Scientist: The target is a DUF1905 domain-containing protein: MIITFEAELWSWTARRADSWTFVSLPTDVSEEIRELPGPPRRGFGSLRVRVTVGDSTWATSIFPDKERSCYVLPVKRSIREAEAIEAGDVTTVRLELLD

The starting binder is a nanobody, numbered sequentially along its chain: QVQLVESGGGLVQPGGSLRLSCAASGFTSGGWKVEAMGWFRQAPGQGLEAVAAILLDFPMTYYADSVKGRFTISRDNSKNTLYLQMNSLRAEDTAVYYCAAEAYSLTNPAITYVYWGQGTLVTVSS

Computed backbone of the complex, before any changes:
């Protein structure tokens, strides 16, 4: 399954001033993923994905976020630097479920 | 060989505290990258419930609503050890607690597996 969407990067700030940057998958996309046929999700509900943003392609996971009712995708610093993007920017995300 | 070994369970009075530990070993040498770790529990006659989880590369944590504010998950990165600090324990927290690690294969990152410990019993009773 391959999904393309636009999403805004946002920062999760810990109390210790650490920051992590994410995109949220659209709610409708997140619901579609949750409804895919197959066995119940095991573990903590994460899914392996291949992600393309700009010229960068990498493998990572998306994680369910109960408070946002969606999956979230971490965007590590090396990717943000390579693509010159930061929290508040909107980017196009191509996401392939790896299973 | 991949192993998860829990310790710290026991009998405690309501309102008491316990700290569970889970020592992890053999993942990297076994060709696995651990992405998340956490605790599940199973009370008598109940299904398996996710209690708390922590992502190893990101400062994200998860807590079941029933334990939020009472339990704290943490990890000692240098020792590859996961902890669960359980405060203000209640009778309904009585369960077998399992350490779990969610990992992906270093040679094929699409392949994932959840490794489980043997479990440690926590009994909260007067």
């Amino acid at each position: 399954m391959i999904i393309t969407f636009e999403a805004e990067l946002w920062s999760w700030t810990a109390r210790r001033a650490d920051s992590w940057t994410f995109v949220s998958l659209p709610t409708d996309v997140s619901e579609e993923i949750r409804e895919l046929p197959g066995p119940p999700r095991r573990g903590f509900g994460s899914l392996r994905v291949r992600v393309t943003v700009g010229d960068s392609t990498w493998a990572t996971s998306i994680f369910p976020d109960k408070e946002r009712s969606c999956y979230v995708l971490p965007v590590k610093r090396s990717i943000r630097e390579a693509e010159a993007i930061e929290a508040g920017d909107v980017t196009t995300v191509r996401l392939e479920l790896l299973d | 060989q991949v192993q998860l070994v829990e310790s710290g369970g026991g009998l405690v009075q309501p309102g008491g505290s316990l700290r569970l530990s889970c020592a992890a070993s053999g993942f990297t040498s076994g060709g696995w990258k651990v992405e998340a770790m956490g605790w599940f529990r199973q009370a008598p006659g109940q299904g398996l419930e996710a209690v708390a989880a922590i992502l190893l590369d990101f400062p994200m944590t998860y807590y079941a609503d029933s334990v939020k504010g009472r339990f704290t998950i943490s990890r000692d990165n240098s020792k590859n050890t996961l902890y669960l600090q359980m405060n203000s324990l209640r009778a309904e927290d009585t369960a077998v607690y399992y350490c779990a690690a969610e990992a992906y294969s270093l040679t094929n990152p699409a392949i994932t597996y959840v490794y489980w410990g043997q479990g440690t019993l926590v009994t909260v009773s007067s």

Colleague: Every structure and binding outcome here comes from computation rather than experiment.

Scientist: Would Leu55→Phe, Ala103→Glu and Val114→Tyr make the nanobody bind any differently?

Colleague: Yes, it is predicted to bind more strongly, and all three swaps carry forward. In CDR2, Leu55 meets only target Phe63, whereas the larger Phe55 also reaches target Phe44 and Ser46. In CDR3, position 114 trades target Arg42 and Gly43 for Phe44, while 103 has no steady contact. Better aromatic packing is a plausible reason.

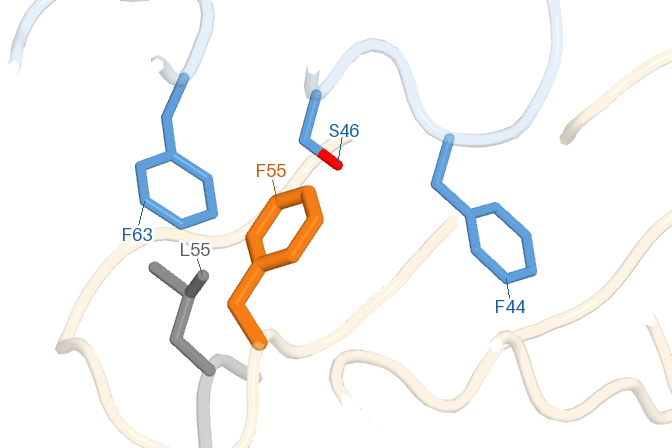
Leu55→Phe is shown with the old side chain gray, the new one orange, and target Phe44, Ser46 and Phe63 blue. Each close-up shows one of several predicted models, with close polar atoms joined by dashes; some don't hold up in repeat predictions, and the text doesn't count them.

Scientist: Does reverting just one swap, Phe55→Leu, outperform the best design so far?

Colleague: No, predicted binding is far weaker, with no reliable pose. With Glu103 and Tyr114 present, the ring lying against target Phe44, Ser46 and Phe63 appears crucial.

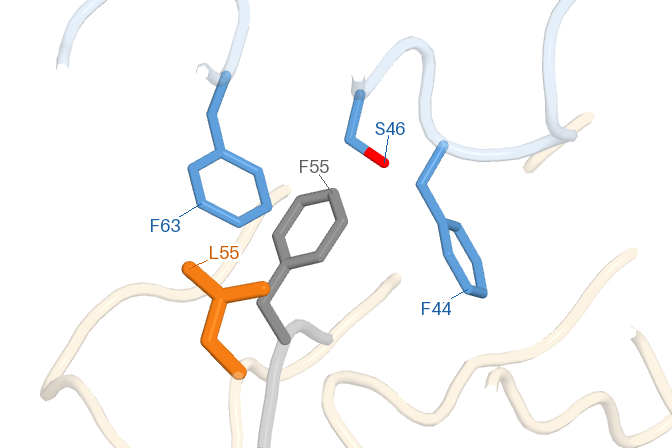
Phe55→Leu is shown beside target Phe44, Ser46 and Phe63.

Scientist: How does a variant with Phe55→Trp, Glu102→Asp and Pro109→Leu compare in affinity?

Colleague: It falls far short in the prediction and cannot be placed confidently. The swaps disturb Phe55's site and CDR3, where Glu102 rests on target Phe44 and Pro109's backbone hydrogen-bonds to target Arg48. Their effects can't be separated.

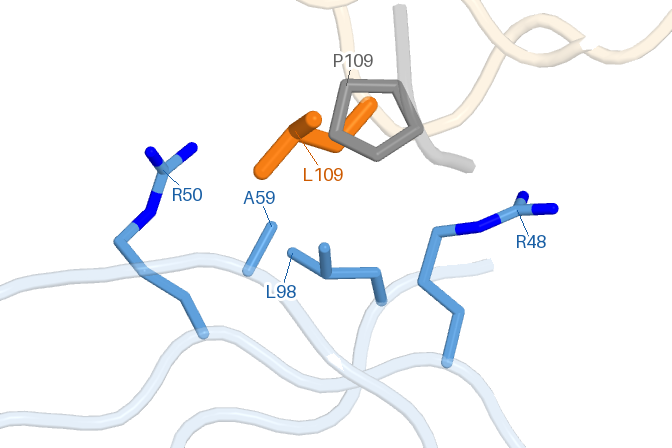
Pro109→Leu is shown beside target Arg48, Arg50, Ala59 and Leu98.

Scientist: What do Phe55→Leu, Tyr113→Lys and Tyr114→Val do to binding?

Colleague: They greatly weaken predicted binding, leaving the pose uncertain. Binder Tyr113 has no steady contact, but the rings removed at 55 and 114 both touch target Phe44. Leu55 alone could account for the loss.

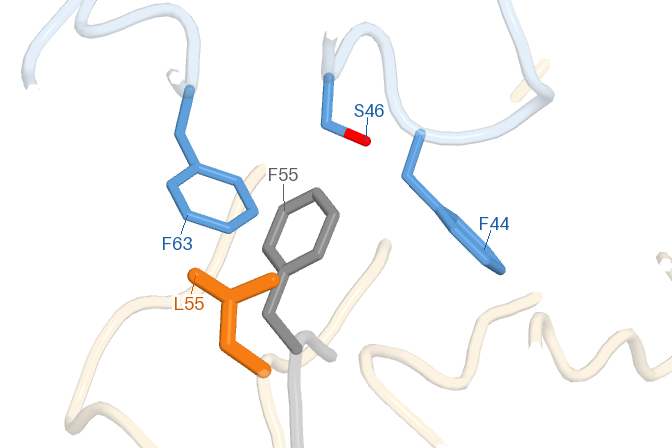
Phe55→Leu appears with target Phe44, Ser46 and Phe63.

Scientist: If the best design so far acquires Phe55→Met, which way does binding move?

Colleague: Sharply downward, the prediction says, with no dependable pose. Methionine is hydrophobic too, but its flexible chain probably cannot replace a flat ring against target Phe44 and Phe63.

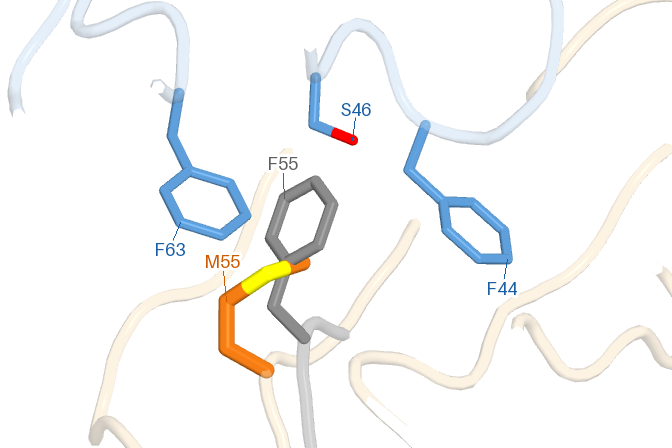
Phe55→Met is shown beside target Phe44, Ser46 and Phe63.

Scientist: I need something at least as good as the best design so far. Does Ala110→Gly clear that bar?

Colleague: Yes, it is predicted to surpass it, and Gly110 is kept. In CDR3, Ala110 sits against target Leu98, while glycine merely grazes target Arg48, Leu98 and Asp99. These contacts don't explain the gain, though glycine's backbone freedom might help the loop settle.

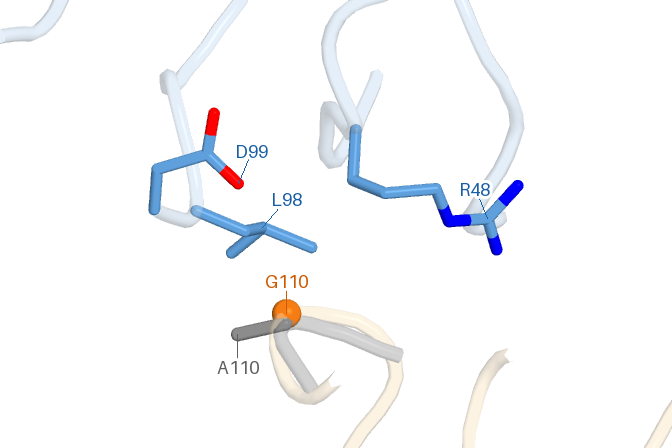
Ala110→Gly is shown beside target Arg48, Leu98 and Asp99.

Scientist: Would Ala100→Trp, Glu102→Gln, Tyr104→Asp and Pro109→Asp change binding?

Colleague: Yes, it is expected to be much weaker, and no clear pose emerges. Aspartates might seem suited to target Arg48, but they replace Tyr104 and Pro109, which already engage it. Trp100 also adds bulk where alanine brushes target Phe44. No single swap can be blamed.

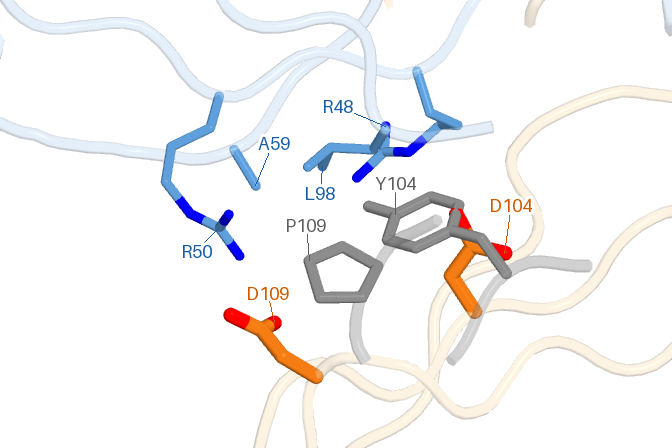
Pro109→Asp and Tyr104→Asp are laid onto the earlier design's pose, beside target Arg48, Arg50, Ala59 and Leu98.

Scientist: Is it fair to say Met60→Leu outperforms the best design so far?

Colleague: No, it is predicted to underperform. Both side chains at this CDR2 position contact target Phe22 and Phe63, while elsewhere contacts shift both ways. Unbranched methionine may fit those rings better.

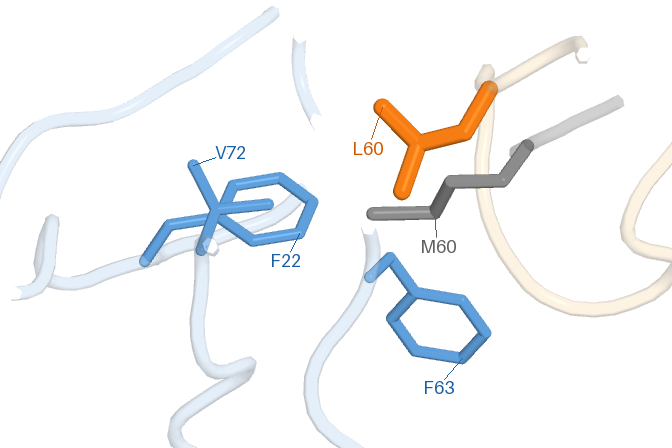
Met60→Leu is shown beside target Phe22, Phe63 and Val72.

Scientist: How does a variant with Ala53→Trp, Glu102→Leu, Tyr104→Glu and Tyr114→Lys compare?

Colleague: Its computed affinity falls far short, and its placement is unresolved. Binder Ala53 and Glu102 lie against target Phe44, which Tyr114 skims, so tryptophan may crowd that spot. Losing Tyr104's ring against target Arg48 could also contribute.

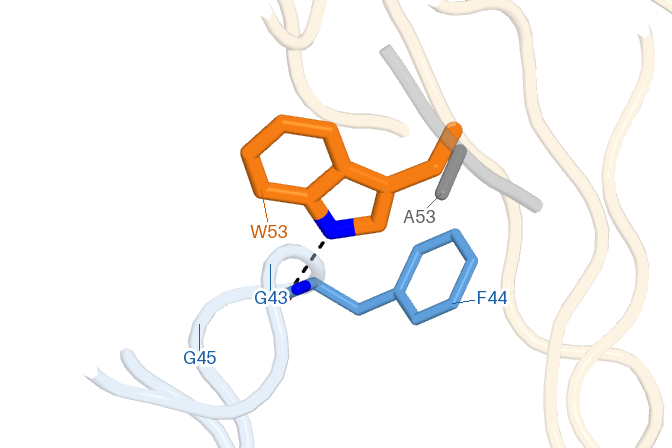
Ala53→Trp is shown beside target Gly43, Phe44 and Gly45.

Scientist: What do Asp57→Asn, Thr107→Val, Thr112→Ile and Tyr113→Arg do?

Colleague: They strengthen predicted binding, and all carry forward. In CDR3, Thr112 hardly reaches target Arg48, while Ile112 settles against it, perhaps along arginine's hydrocarbon stem. Position 57 still just grazes target Trp20, and 107 and 113 have no steady contact. Ile112 is a plausible contributor, but no variant isolates it.

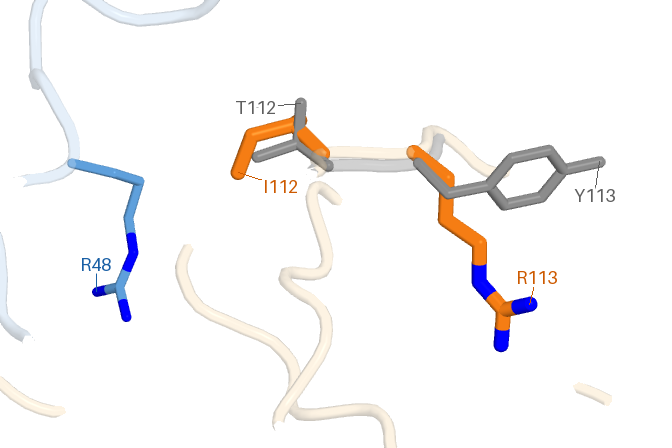
Thr112→Ile and Tyr113→Arg are shown with target Arg48.

Scientist: Suppose this new design acquires Met60→Leu. Where does binding go?

Colleague: Downward again, by prediction. Leucine still meets target Phe22 and Phe63, though binder Pro59 loses target Phe22 and binder Phe58 gains target Trp20. The repeated loss suggests that shape matters at 60, beyond hydrophobicity.

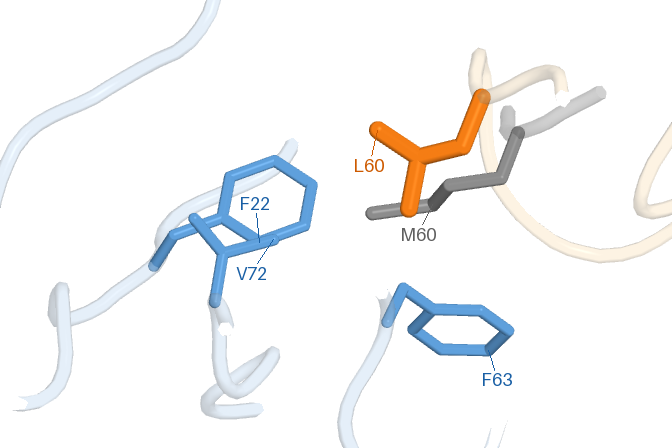
Met60→Leu appears with target Phe22, Phe63 and Val72.

Scientist: Does a variant with Ala50→Ser, Phe55→Arg and Tyr104→Gln at least match the best design so far?

Colleague: No, it is predicted to fall far short, without a trustworthy pose. Framework Ala50 and CDR2's Phe55 both cover target Phe44, where polar or charged replacements probably fit poorly. Gln104 also removes a ring from beside target Arg48.

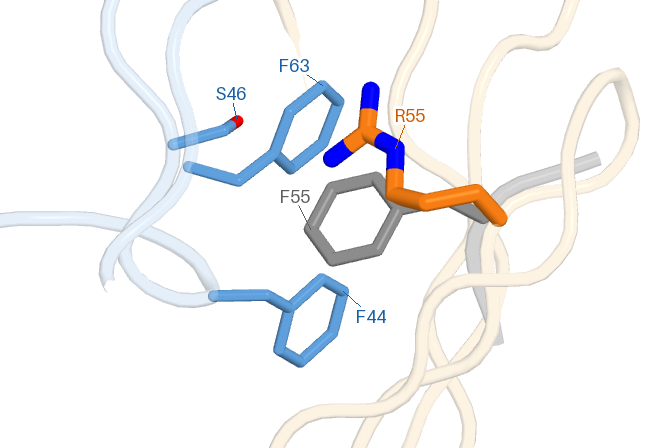
Phe55→Arg is laid onto the earlier design's pose, beside target Phe44, Ser46 and Phe63.

Scientist: Would Pro109→Trp alone make any difference?

Colleague: Yes, modelled binding is far weaker. Proline rests on target Ala59 and Leu98, and its backbone hydrogen-bonds to target Arg48. Tryptophan touches all of these and hydrogen-bonds to target Thr60's backbone, but loses the bond to Arg48. That bond, or proline's rigidity, may matter more than added contact.

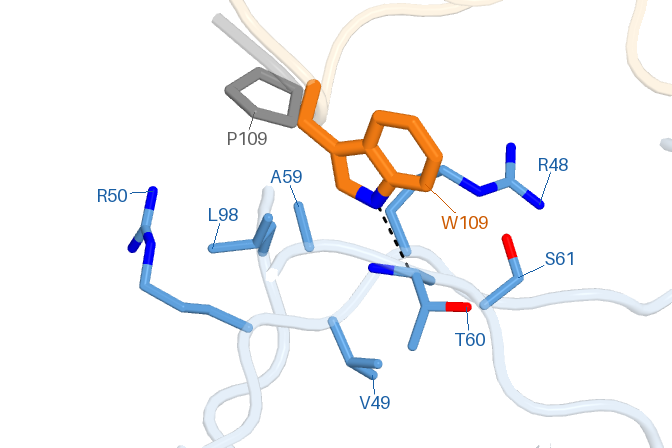
Pro109→Trp is shown beside target Arg48, Ala59, Thr60 and Leu98.

Scientist: Do Phe55→Arg, Glu102→Tyr, Pro109→Ala and Gly110→Leu together outperform the best design so far?

Colleague: No, the variant is predicted to do far worse, with no convincing pose. It changes binder residues facing both target Phe44 and target Arg48, so either site could be responsible.

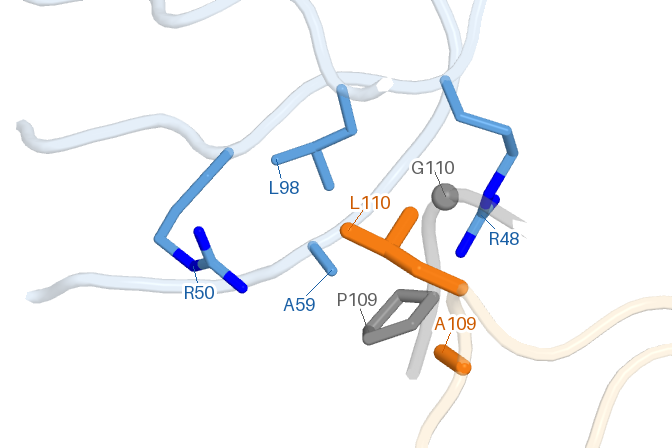
Pro109→Ala and Gly110→Leu are laid onto the earlier design's pose, beside target Arg48, Arg50, Ala59 and Leu98.

Scientist: How does affinity compare after Gly30→Thr, Phe55→Tyr, Leu56→Ile and Phe58→Tyr?

Colleague: Predicted affinity closely matches the best design so far, which stays unchanged. Tyr55 keeps target Phe44 and Phe63, giving up Ser46 but hydrogen-bonding to Phe44's backbone. Tyr58 keeps target Phe63 and Pro74 and adds Trp20. Positions 30 and 56 have no steady contact. Retaining the rings probably preserves the fit.

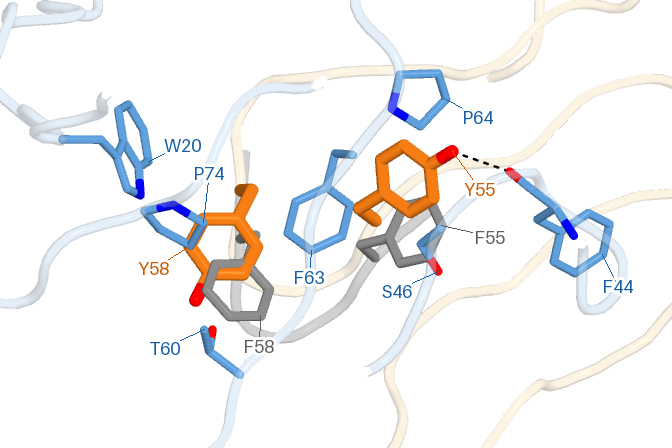
Phe58→Tyr and Phe55→Tyr are shown beside target Trp20, Phe44, Ser46, Phe63 and Pro74.

Scientist: What does Leu56→Ile do by itself?

Colleague: Nothing notable; predicted binding holds steady, and the swap isn't kept. Neither side chain at this CDR2 position consistently touches the target.

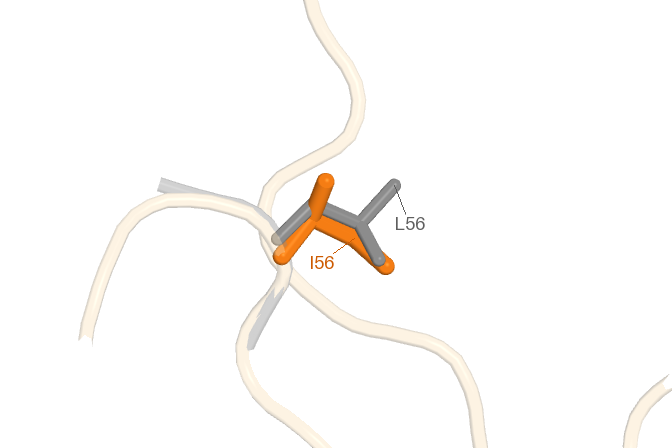
Leu56→Ile is shown, with no target residue close enough to draw.

Scientist: With Phe55→Thr, Tyr104→Phe, Gly110→Tyr and Tyr114→Val, which way would binding move?

Colleague: Steeply downward in the prediction, with the pose in doubt. Thr55 removes the ring against target Phe44 and Phe63, a likely cause. Added bulk at 110 near target Leu98, or the swaps at 104 and 114, may also contribute.

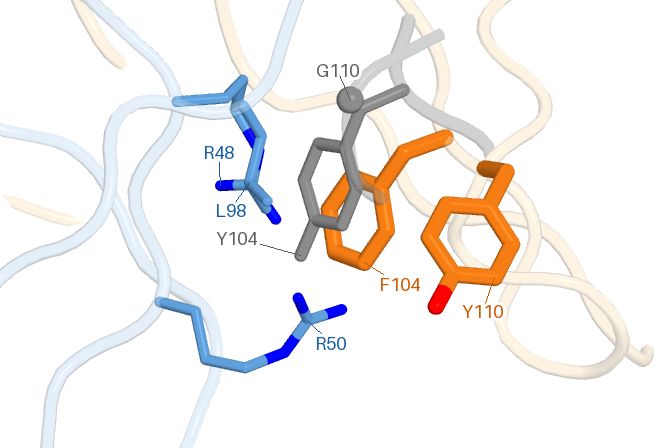
Gly110→Tyr and Tyr104→Phe are laid onto the earlier design's pose, beside target Arg48, Arg50 and Leu98.

Scientist: Which design is best overall?

Colleague: The one carrying Leu55→Phe, Asp57→Asn, Ala103→Glu, Thr107→Val, Ala110→Gly, Thr112→Ile, Tyr113→Arg and Val114→Tyr. It has a confidently modelled interface and is predicted to bind far better than the start.

Its sequence is: QVQLVESGGGLVQPGGSLRLSCAASGFTSGGWKVEAMGWFRQAPGQGLEAVAAIFLNFPMTYYADSVKGRFTISRDNSKNTLYLQMNSLRAEDTAVYYCAAEEYSLVNPGIIRYYWGQGTLVTVSS

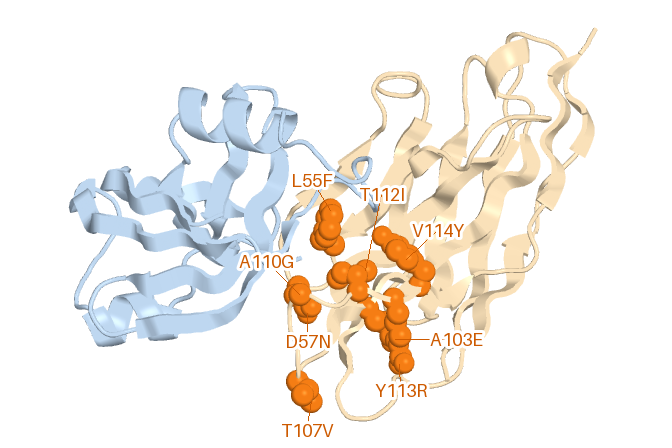
The final complex shows the target in pale blue and the binder in pale orange, with side chains that differ from the start as orange spheres.

Scientist: What does this target want from a binder?

Colleague: The predictions favor covering its aromatic residues. Binder position 55 wants phenylalanine against target Phe44 and Phe63, with tyrosine apparently tolerated. Binder Ala36, Phe40, Ala50, Ala53, Tyr62 and Glu102 also surround target Phe44. Binder Phe58, Pro59 and Met60 cover the strands bearing target Trp12, Trp20, Phe22, Phe63 and Pro74.

Around target Arg48, the favored design has a salt bridge from Glu35, packing from Tyr104 and Ile112, and a backbone hydrogen bond from Pro109, with glycine beside it at 110. Glu35 also hydrogen-bonds to target Ser46 and Ser61, and binder Asp65 pairs with target Lys66, though no variant tests either acid.

Single swaps argue against leucine or methionine at 55, leucine at 60 and tryptophan at 109. Combined swaps suggest, less certainly, avoiding charge at 55, bulk at 53 or 100, and acids in place of Tyr104 or Pro109.